# Antibody Fv variants against Cas2

The target is the bacterial CRISPR-associated endoribonuclease Cas2: MNMIVAYDIADPKRIAQVARILKDYGVRVQKSIFEVDAKGGIFADMKERVEKVIAPAEDGVKYFPLCRKCAGTVEIIGQGVYADPDEEYCIF

Starting Fv, numbered sequentially along the heavy (H:) and light (L:) chains: VH: QITLKESGPTLVKPTQTLTLTCTFSGFSVEDEPHRDSWIRQPPGKALEWLASIWSMGDKAYNPSLKSRLTVTKDTSKNQVVLTMTNMDPVDTATYYCARTLTDYDYYWGQGTLVTVSS VL: DIQMTQSPSSLSTSVGDRVTITCRASQDIDKHLAWYQQKPGKAPKLLIYDASTLQSGVASRFSGSGSGTDFTFTISSLQPEDVATYFCQQYHRMSPTFGQGTKLEIK

Backbone model:
């Protein structure tokens, strides 16, 4: 993980679309926060997909890069991941 | 080991629809974040990206070919399928599937040559 | 669409020589560029990503540099097994595009 993505999106449809996009790069850790692995061009790819969904006048998305030092200082209380009750879990 | 294999016809006639299947094996968990892509290479020419489908099902298409392309994913069969309509001799190429993971692990299939001629 | 222009289109040189290939993007792509090696009848092999980061398992004689629009790929000392076509790819946009390739041969 090298980035935190936090969003505040007004429309429930757009919230779901952004969350689905971010699942292609990482793990939801809070209701509106993802931990992603998105270096270089992978970050550009993710950003383009998110930008095509959001309405900039109503929505906000912040990308917080984490250096190795900062990532090592993260403290967790609880599970540290968001358990989405609507998400299907597959066992293979 | 991790492998990707393209399958489908090697010869199609002009105007026909091409359907290619990419089968993935050796991946231990289907829910790892990824992007699956179809790329072609005409003989002696540059690679051309055709379509992608991400692990959550979102798709993107080469804008110049978008009206002719459909990409789908069957996670129960570990397959990604490309359909390309109205084939023409200029579409003769080696067709590759590829998977990219978020940590820049990059896997390509061996490719399959598709010849379009009458 | 972001066009990638490679130079030269072919190159013939001797074992042990330094090889330099350039790639130019039609617009600023930051460092979002990869270099591939492709041997006849084989799928491309990723050598370098993010302009200068060596992929795991790739020999250290391969290197890359550049940002923005101008990028350079270098083989510090050509080996016989390096005979291949080399090409760049931008992934600055969701629609990646590729250079036309440089065919590398040994004299």
């Amino acid at each position: 993980m090298n980035m935190i993505v936090a969003y505040d999106i007004a429309d429930p449809k757009r919230i779901a679309q952004v969350a689905r996009i971010l699942k292609d790069y990482g793990v939801r850790v809070q209701k509106s926060i993802f931990e992603v692995d998105a270096k270089g061009g992978i970050f550009a790819d993710m950003k383009e997909r998110v930008e095509k969904v959001i309405a900039p006048a109503e929505d906000g998305v912040k990308y917080f890069p984490l250096c190795r030092k900062c990532a090592g200082t993260v403290e967790i209380i609880g599970q540290g991941v968001y358990a989405d009750p609507d998400e299907e879990y597959c066992i293979f | 080991q991790i492998t990707l294999k393209e399958s489908g016809p090697t010869l199609v006639k002009p105007t026909q629809t091409l359907t290619l299947t990419c089968t993935f094996s050796g991946f231990s968990v289907e829910d790892e974040p990824h992007r699956d892509s179809w790329i072609r290479q005409p003989p002696g020419k540059a690679l051309e990206w055709l379509a992608s489908i991400w692990s959550m099902g979102d798709k993107a298409y080469n804008p110049s070919l978008k009206s002719r392309l459909t990409v789908t994913k069957d996670t129960s069969k570990n397959q990604v399928v490309l359909t390309m309509t109205n084939m023409d001799p200029v579409d003769t190429a080696t067709y590759y599937c590829a998977r990219t993971l978020t940590d820049y692990d990059y896997y390509w299939g061996q490719g399959t040559l598709v010849t379009v001629s009458s | 669409d972001i066009q990638m222009t490679q130079s030269p289109s072919s190159l013939s040189t001797s074992v042990g020589d330094r090889v330099t290939i350039t790639c130019r993007a039609s617009q600023d792509i930051d460092k979002h560029l990869a270099w591939y090696q492709q041997k006849p009848g084989k799928a491309p092999k990723l050598l370098i990503y993010d302009a200068s980061t060596l992929q795991s398992g790739v020999a250290s004689r391969f290197s890359g540099s550049g940002s923005g629009t101008d990028f350079t790929f270098t083989i510090s000392s050509l080996q016989p097994e390096d005979v291949a076509t080399y090409f760049c790819q931008q992934y600055h946009r969701m629609s990646p595009t590729f250079g036309q390739g440089t065919k590398l041969e040994i004299k």

All structures and binding outcomes here are computational estimates, and none has been measured.

## Candidate 1: L:Y91E + L:H92L

L:Y91E + L:H92L is expected to give a much weaker binder than the starting design, which serves as the reference until a candidate improves on it. In the reference, L:Tyr91 in CDR-L3 rests against target Gly41, and L:His92 grazes target Ala44. The changes replace these rings with a carboxylate and a branched hydrocarbon. The candidate cannot be placed reliably on Cas2, so its contacts are unknown.

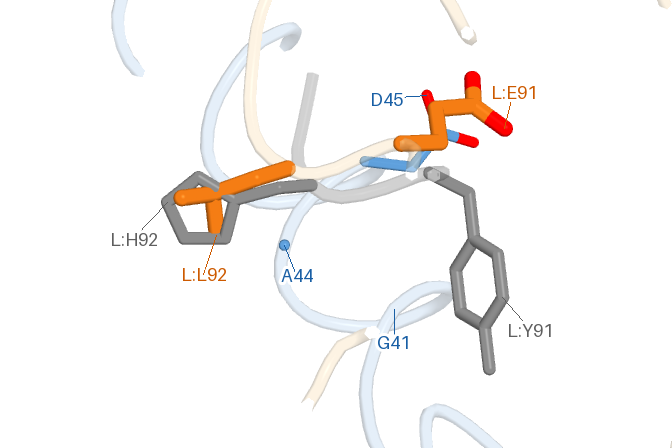
L:Y91E + L:H92L overlaid on the reference pose, with old side chains in gray, new ones in orange, and target Gly41, Ala44 and Asp45 in blue. Only one of the repeated predictions is pictured each time, with dashes for its possible hydrogen bonds; some don't hold up in repeat predictions, and the text doesn't count them.

## Candidate 2: L:H32Y + L:Y91E

The pair L:H32Y + L:Y91E is predicted to be severely damaging. L:His32 in CDR-L1 hydrogen-bonds to the backbone of target Gly40 and lies against Gly40 and Gly41, where L:Tyr91 also sits. Both changes thus alter the side chains covering one small patch of exposed backbone. No dependable binding mode emerges, and this pair alone cannot show which change is responsible.

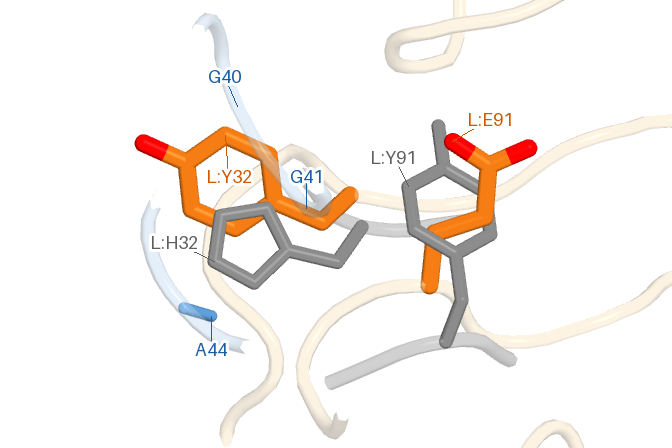
L:H32Y + L:Y91E on the reference pose, with target Gly40, Gly41 and Ala44.

## Candidate 3: H:W54R + L:M94S

With H:W54R + L:M94S, the Fv is expected to be a far weaker binder. H:Trp54 in CDR-H2 lies against target Asp24 and Arg49 and hydrogen-bonds to Tyr25. L:Met94 contacts target Glu48, Arg49 and Lys52, with a backbone hydrogen bond to Glu48. The new complex is too uncertain to read, but arginine may be repelled by target Arg49, and serine offers little of methionine's nonpolar surface.

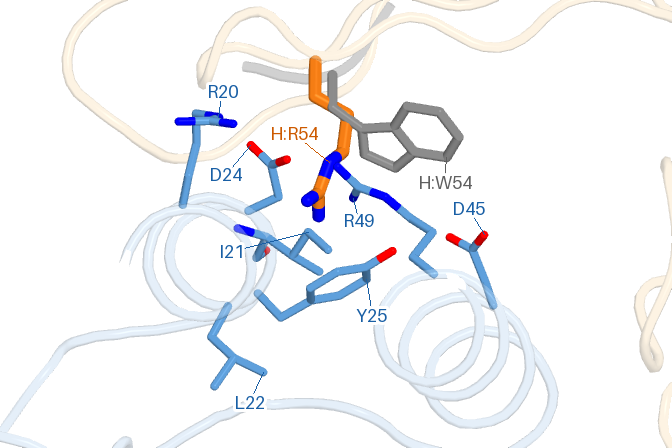
H:W54R on the reference pose, near target Arg20, Asp24, Tyr25, Asp45 and Arg49.

## Candidate 4: H:W54F + H:S55G

Combining H:W54F + H:S55G is predicted to be highly damaging, and yields no trustworthy placement. Phenylalanine is aromatic but lacks the indole NH with which tryptophan can bond to target Tyr25. H:Ser55 hydrogen-bonds to target Asp24 through both backbone and side chain, and glycine has no hydroxyl. Either loss could loosen CDR-H2 from this helix.

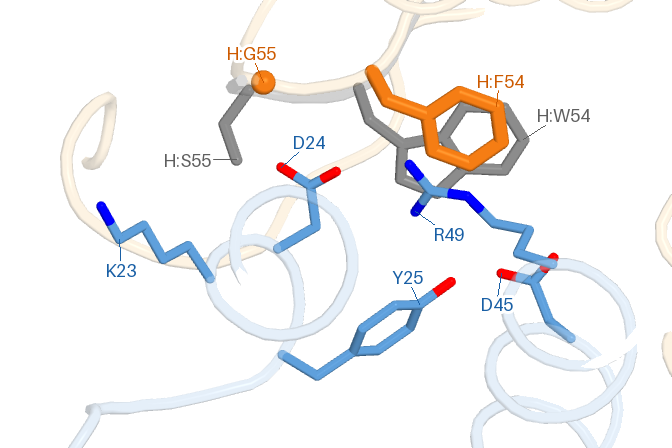
H:W54F + H:S55G on the reference pose, near target Asp24, Tyr25 and Arg49.

## Candidate 5: H:W54D

H:W54D alone is expected to make a much weaker binder. A short acid replaces the broad ring that covers target Asp24 and Arg49, and the model no longer settles on a pose. Lost packing and repulsion from Asp24 are plausible causes. As a single change, it shows that the prediction is sensitive to position H:54 itself.

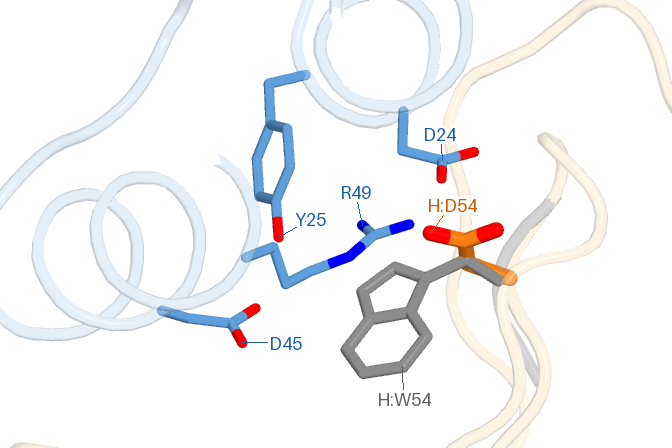
H:W54D on the reference pose, with target Asp24, Tyr25, Asp45 and Arg49.

## Candidate 6: L:Y91E

By itself, L:Y91E is predicted to be very damaging. The ring against target Gly41 is removed, and no reliable structure shows where the glutamate goes. In the starting background, this change is enough to produce a loss like those of candidates 1 and 2, which therefore say little about their other changes.

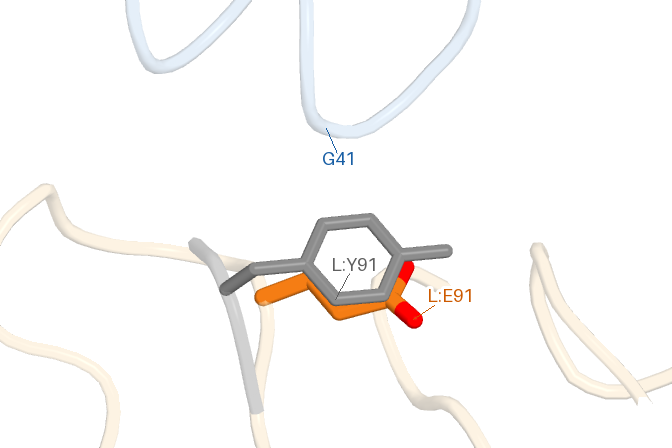
L:Y91E on the reference pose, beside target Gly41.

## Candidate 7: H:L101W

The H:L101W candidate is expected to be a far weaker binder. H:Leu101 in CDR-H3 only brushes target Ile42, so it has little direct contact to lose. With tryptophan there, the Fv's position becomes uncertain. One possibility is that the bulky indole crowds the loop or its neighbours within the antibody.

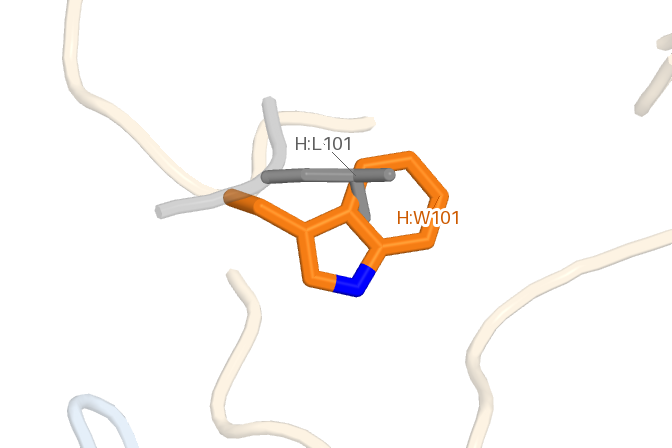
H:L101W on the reference pose, with no target residue close enough to be drawn.

## Candidate 8: H:L101G + L:H32Y

H:L101G + L:H32Y is predicted to be advantageous, and this candidate becomes the reference. H:Gly101 remains at the fringe of target Ile42. L:Tyr32 gives up histidine's hydrogen bond to target Gly40 and its contact with Gly41, lying instead across Gly40 and Ala44. Nearby, H:Thr102 loses contact with target Tyr25.

The larger ring may suit this patch of small residues, and glycine may give CDR-H3 more room. This comparison cannot divide the credit between them.

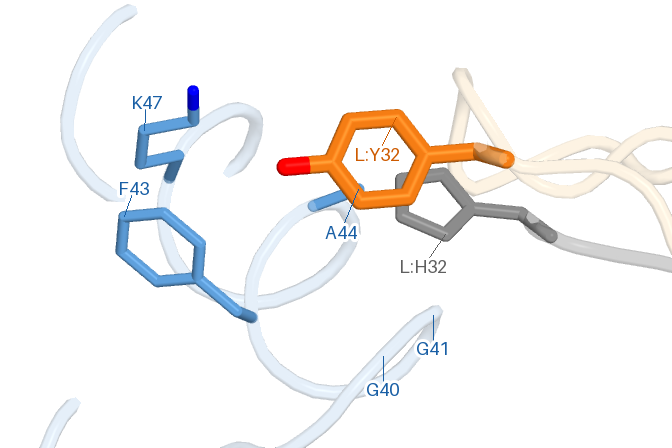
L:H32Y with target Gly40, Gly41, Phe43, Ala44 and Lys47.

## Candidate 9: L:Y91E

Made on the new reference, L:Y91E is expected to give a stronger binder, and it is carried forward. Here L:Tyr91 touches target Gly40 and Gly41, whereas L:Glu91 touches only Gly41. Elsewhere, H:Thr100 gains contact with target Ile42.

These small differences do not explain the reversal from candidate 6, but the sequences are informative. This candidate differs from candidate 2 only by H:L101G. With L:Tyr32 and L:Glu91 in place, the residue at H:101 therefore decides the outcome, perhaps through the way CDR-H3 fits against the light chain.

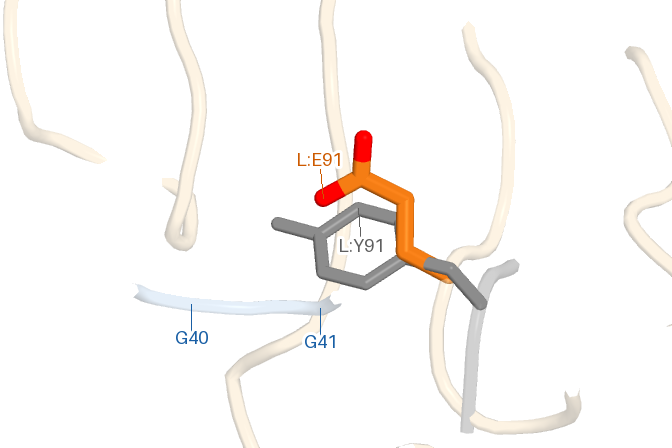
L:Y91E beside target Gly40 and Gly41.

## Candidate 10: H:S55G + L:D50I

A much weaker binder is expected from H:S55G + L:D50I. H:Gly55 keeps the backbone hydrogen bond to target Asp24 but loses the one made by serine's hydroxyl. In CDR-L2, L:Ile50 rests on target Gly40 as the aspartate does. The Fv also shifts on the target, and H:Thr100 leaves Ile42. The missing hydroxyl is a likely contributor, although the isoleucine may matter too.

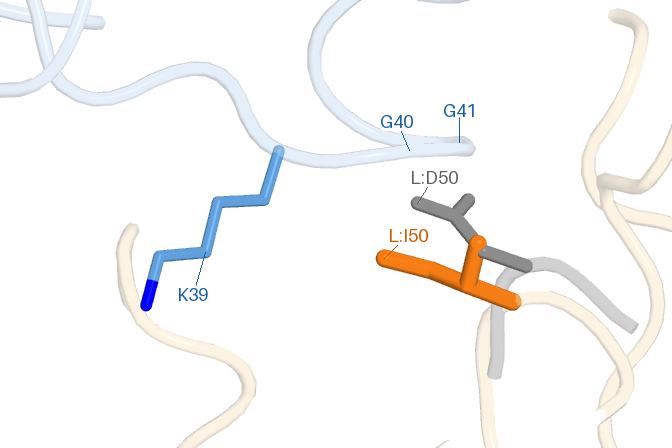
L:D50I with target Lys39, Gly40 and Gly41.

## Candidate 11: H:R35S + H:D103T

Together, H:R35S + H:D103T are predicted to be severely damaging. H:Arg35 in CDR-H1 forms a salt bridge with target Asp45, and H:Asp103 makes a backbone hydrogen bond to target Asp37. No credible complex is obtained for the candidate. Threonine could in principle keep a backbone bond, while serine cannot supply a positive charge, so the salt bridge is the more obvious suspect.

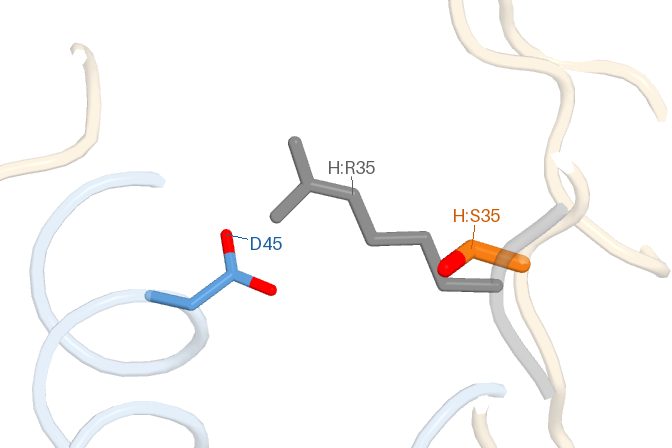
H:R35S on the reference pose, facing target Asp45.

## Candidate 12: H:M56R + L:Y32Q

H:M56R + L:Y32Q is expected to leave a far weaker binder, with no well-defined pose. H:Met56 lies along target Arg20, Lys23 and Asp24, making backbone hydrogen bonds to Arg20 and Asp24. Methionine can pack against the hydrocarbon stems of basic side chains, whereas arginine may be repelled by their tips. Glutamine at L:32 also removes the ring covering target Gly40 and Ala44.

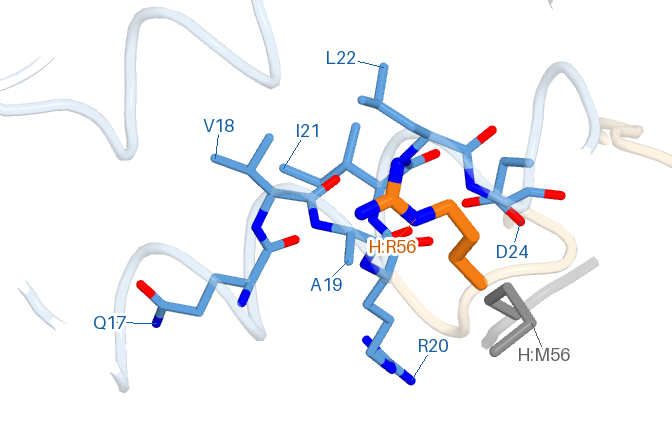
H:M56R on the reference pose, along target Gln17 to Asp24.

## Candidate 13: H:S55K + L:Y49Q

The changes H:S55K + L:Y49Q are predicted to be highly damaging. Despite its complementary charge, H:Lys55 hardly reaches target Asp24 and keeps none of serine's hydrogen bonding. H:Pro33 also loses target Asp24, and H:Met56 loses its hold on Arg20. In the framework, L:Tyr49 skims target Lys39, while L:Gln49 has no consistent contact. The losses cluster around H:55, suggesting that lysine is too long for this site.

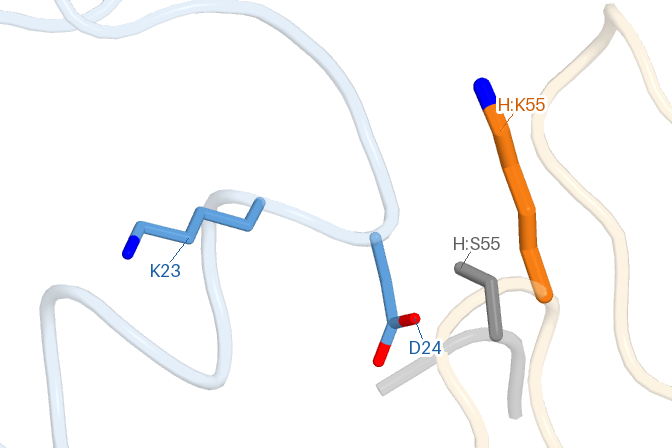
H:S55K with target Lys23 and Asp24.

## Candidate 14: H:S55N + H:Y104F

With H:S55N + H:Y104F, a much weaker binder is expected. H:Asn55 retains the backbone bond to target Asp24, but its side chain merely rests against the acid. H:Phe104 in CDR-H3 preserves tyrosine's contacts with target Lys39 and Ile42. Elsewhere, L:Tyr32 gains target Gly41 and H:Thr100 loses Ile42. The absent serine hydrogen bond is again a plausible cause, though it is not isolated.

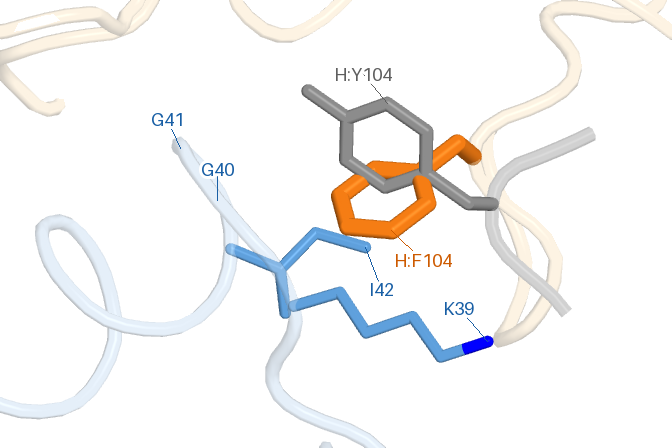
H:Y104F with target Lys39, Gly40, Gly41 and Ile42.

## Candidate 15: H:S55N + L:M94N

H:S55N + L:M94N is predicted to be very damaging. H:Asn55 again makes no side-chain hydrogen bond to target Asp24. L:Asn94 keeps methionine's contacts with target Asp45 and Glu48 and adds a hydrogen bond to Glu48, but no longer reaches Arg49. H:Trp54 gains a hydrogen bond to target Asp45. The new polar contacts apparently do not make up for what serine and methionine provide.

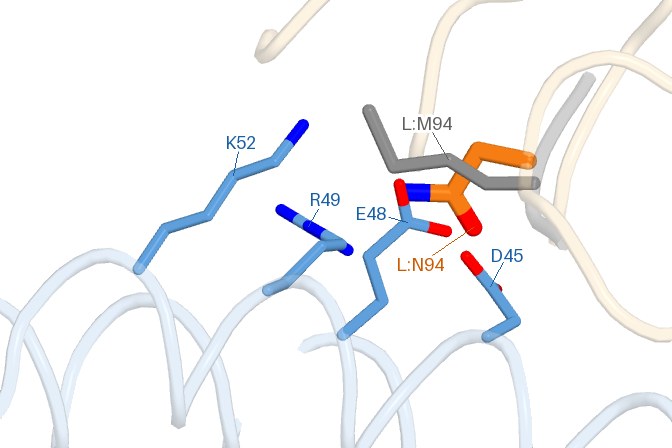
L:M94N with target Asp45, Glu48, Arg49 and Lys52.

## Candidate 16: H:W54Q + H:M56N

The H:W54Q + H:M56N candidate is expected to be a far weaker binder. Smaller polar amides replace the CDR-H2 side chains that together cover target Arg20, Lys23, Asp24 and Arg49. The model finds no convincing arrangement, possibly because too much nonpolar surface is gone.

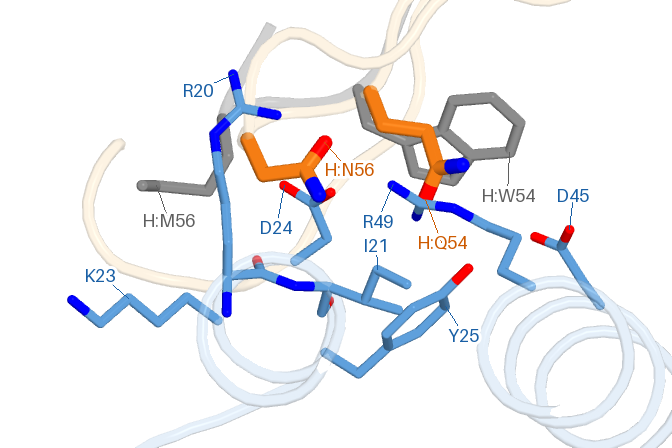
H:W54Q + H:M56N on the reference pose, near target Arg20, Lys23, Asp24, Tyr25 and Arg49.

## Candidate 17: H:Y104V + L:H92Y

H:Y104V + L:H92Y is predicted to be advantageous, and both changes join the reference. H:Val104 keeps the contact with target Lys39 but gives up Ile42, as does H:Thr100. L:Tyr92, like histidine, only grazes target Ala44.

The new contacts appear at neighbouring positions: L:Tyr32 moves from target Ala44 to Phe43, and L:Glu91 hydrogen-bonds to the backbone of Gly41. The pair may let the light chain seat better, but neither change can be credited separately.

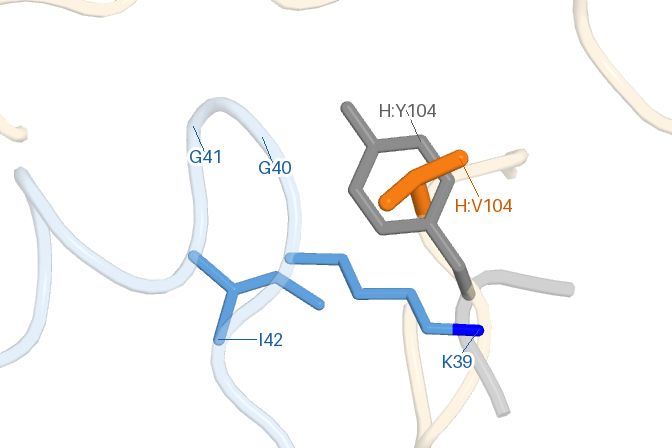
H:Y104V with target Lys39, Gly40, Gly41 and Ile42.

## Candidate 18: H:M56Y + H:V104Y

H:M56Y + H:V104Y is expected to produce a much weaker binder. H:Tyr56 retains the backbone hydrogen bonds and the contacts with target Lys23 and Asp24, but loses the packing against Arg20. The restored H:Tyr104 touches target Lys39, Gly40 and Ile42. H:Thr100 regains Ile42, and H:Asp103 forms a salt bridge with Lys39.

Meanwhile, L:Tyr32 returns from target Phe43 to Ala44, and L:Glu91 loses its hydrogen bond to Gly41. This suggests that a ring at H:104 competes with those light-chain contacts, although the rigid ring at H:56 may also be costly.

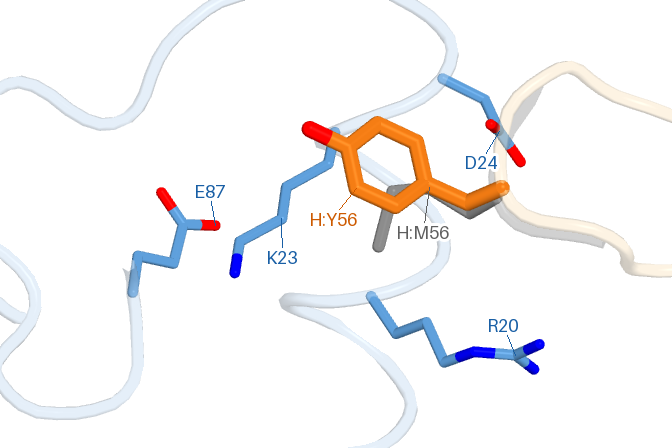
H:M56Y with target Arg20, Lys23, Asp24 and Glu87.

## Final design: H:L101G + H:Y104V + L:H32Y + L:Y91E + L:H92Y

Candidate 17 is the best overall and is expected to be a much stronger binder than the start, with a confidently modelled interface.

Its sequence is: VH: QITLKESGPTLVKPTQTLTLTCTFSGFSVEDEPHRDSWIRQPPGKALEWLASIWSMGDKAYNPSLKSRLTVTKDTSKNQVVLTMTNMDPVDTATYYCARTGTDVDYYWGQGTLVTVSS VL: DIQMTQSPSSLSTSVGDRVTITCRASQDIDKYLAWYQQKPGKAPKLLIYDASTLQSGVASRFSGSGSGTDFTFTISSLQPEDVATYFCQQEYRMSPTFGQGTKLEIK

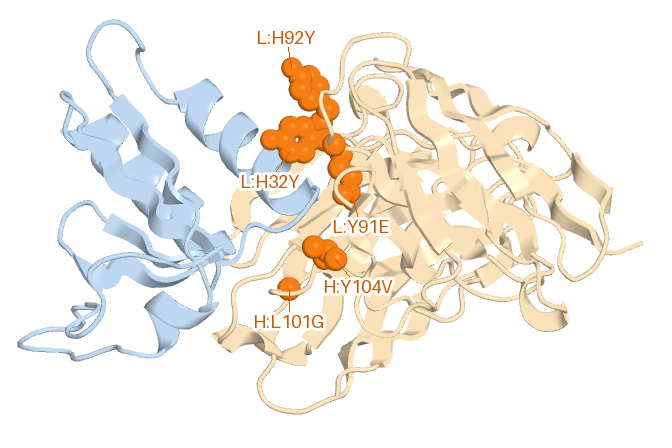
The whole final complex, with Cas2 in pale blue, the Fv in pale orange and the side chains that differ from the start as orange spheres.

## What Cas2 wants from a binder

The predictions favor a CDR-H2 fitted closely around target Asp24: a large, hydrogen-bonding ring at H:Trp54, a small hydroxyl at H:Ser55 and a flexible nonpolar chain at H:Met56. Salt bridges flank this core, from H:Arg35 to target Asp45 and from H:Asp58, which is never varied, to target Arg20 and Arg49. L:Met94 adds a long nonpolar side chain across target Asp45, Glu48 and Arg49.

Around target Lys39 to Phe43, they favor compact residues at H:101 and H:104 combined with tyrosine at L:32 and L:92. Glutamate at L:91 is favored only in backgrounds that contain H:Gly101.

They argue against aspartate at H:54 and tryptophan at H:101. On the less direct evidence of paired changes, they also argue against other replacements of H:Trp54 and against giving up H:Arg35, H:Ser55, H:Met56 or L:Met94, even when new contacts form elsewhere.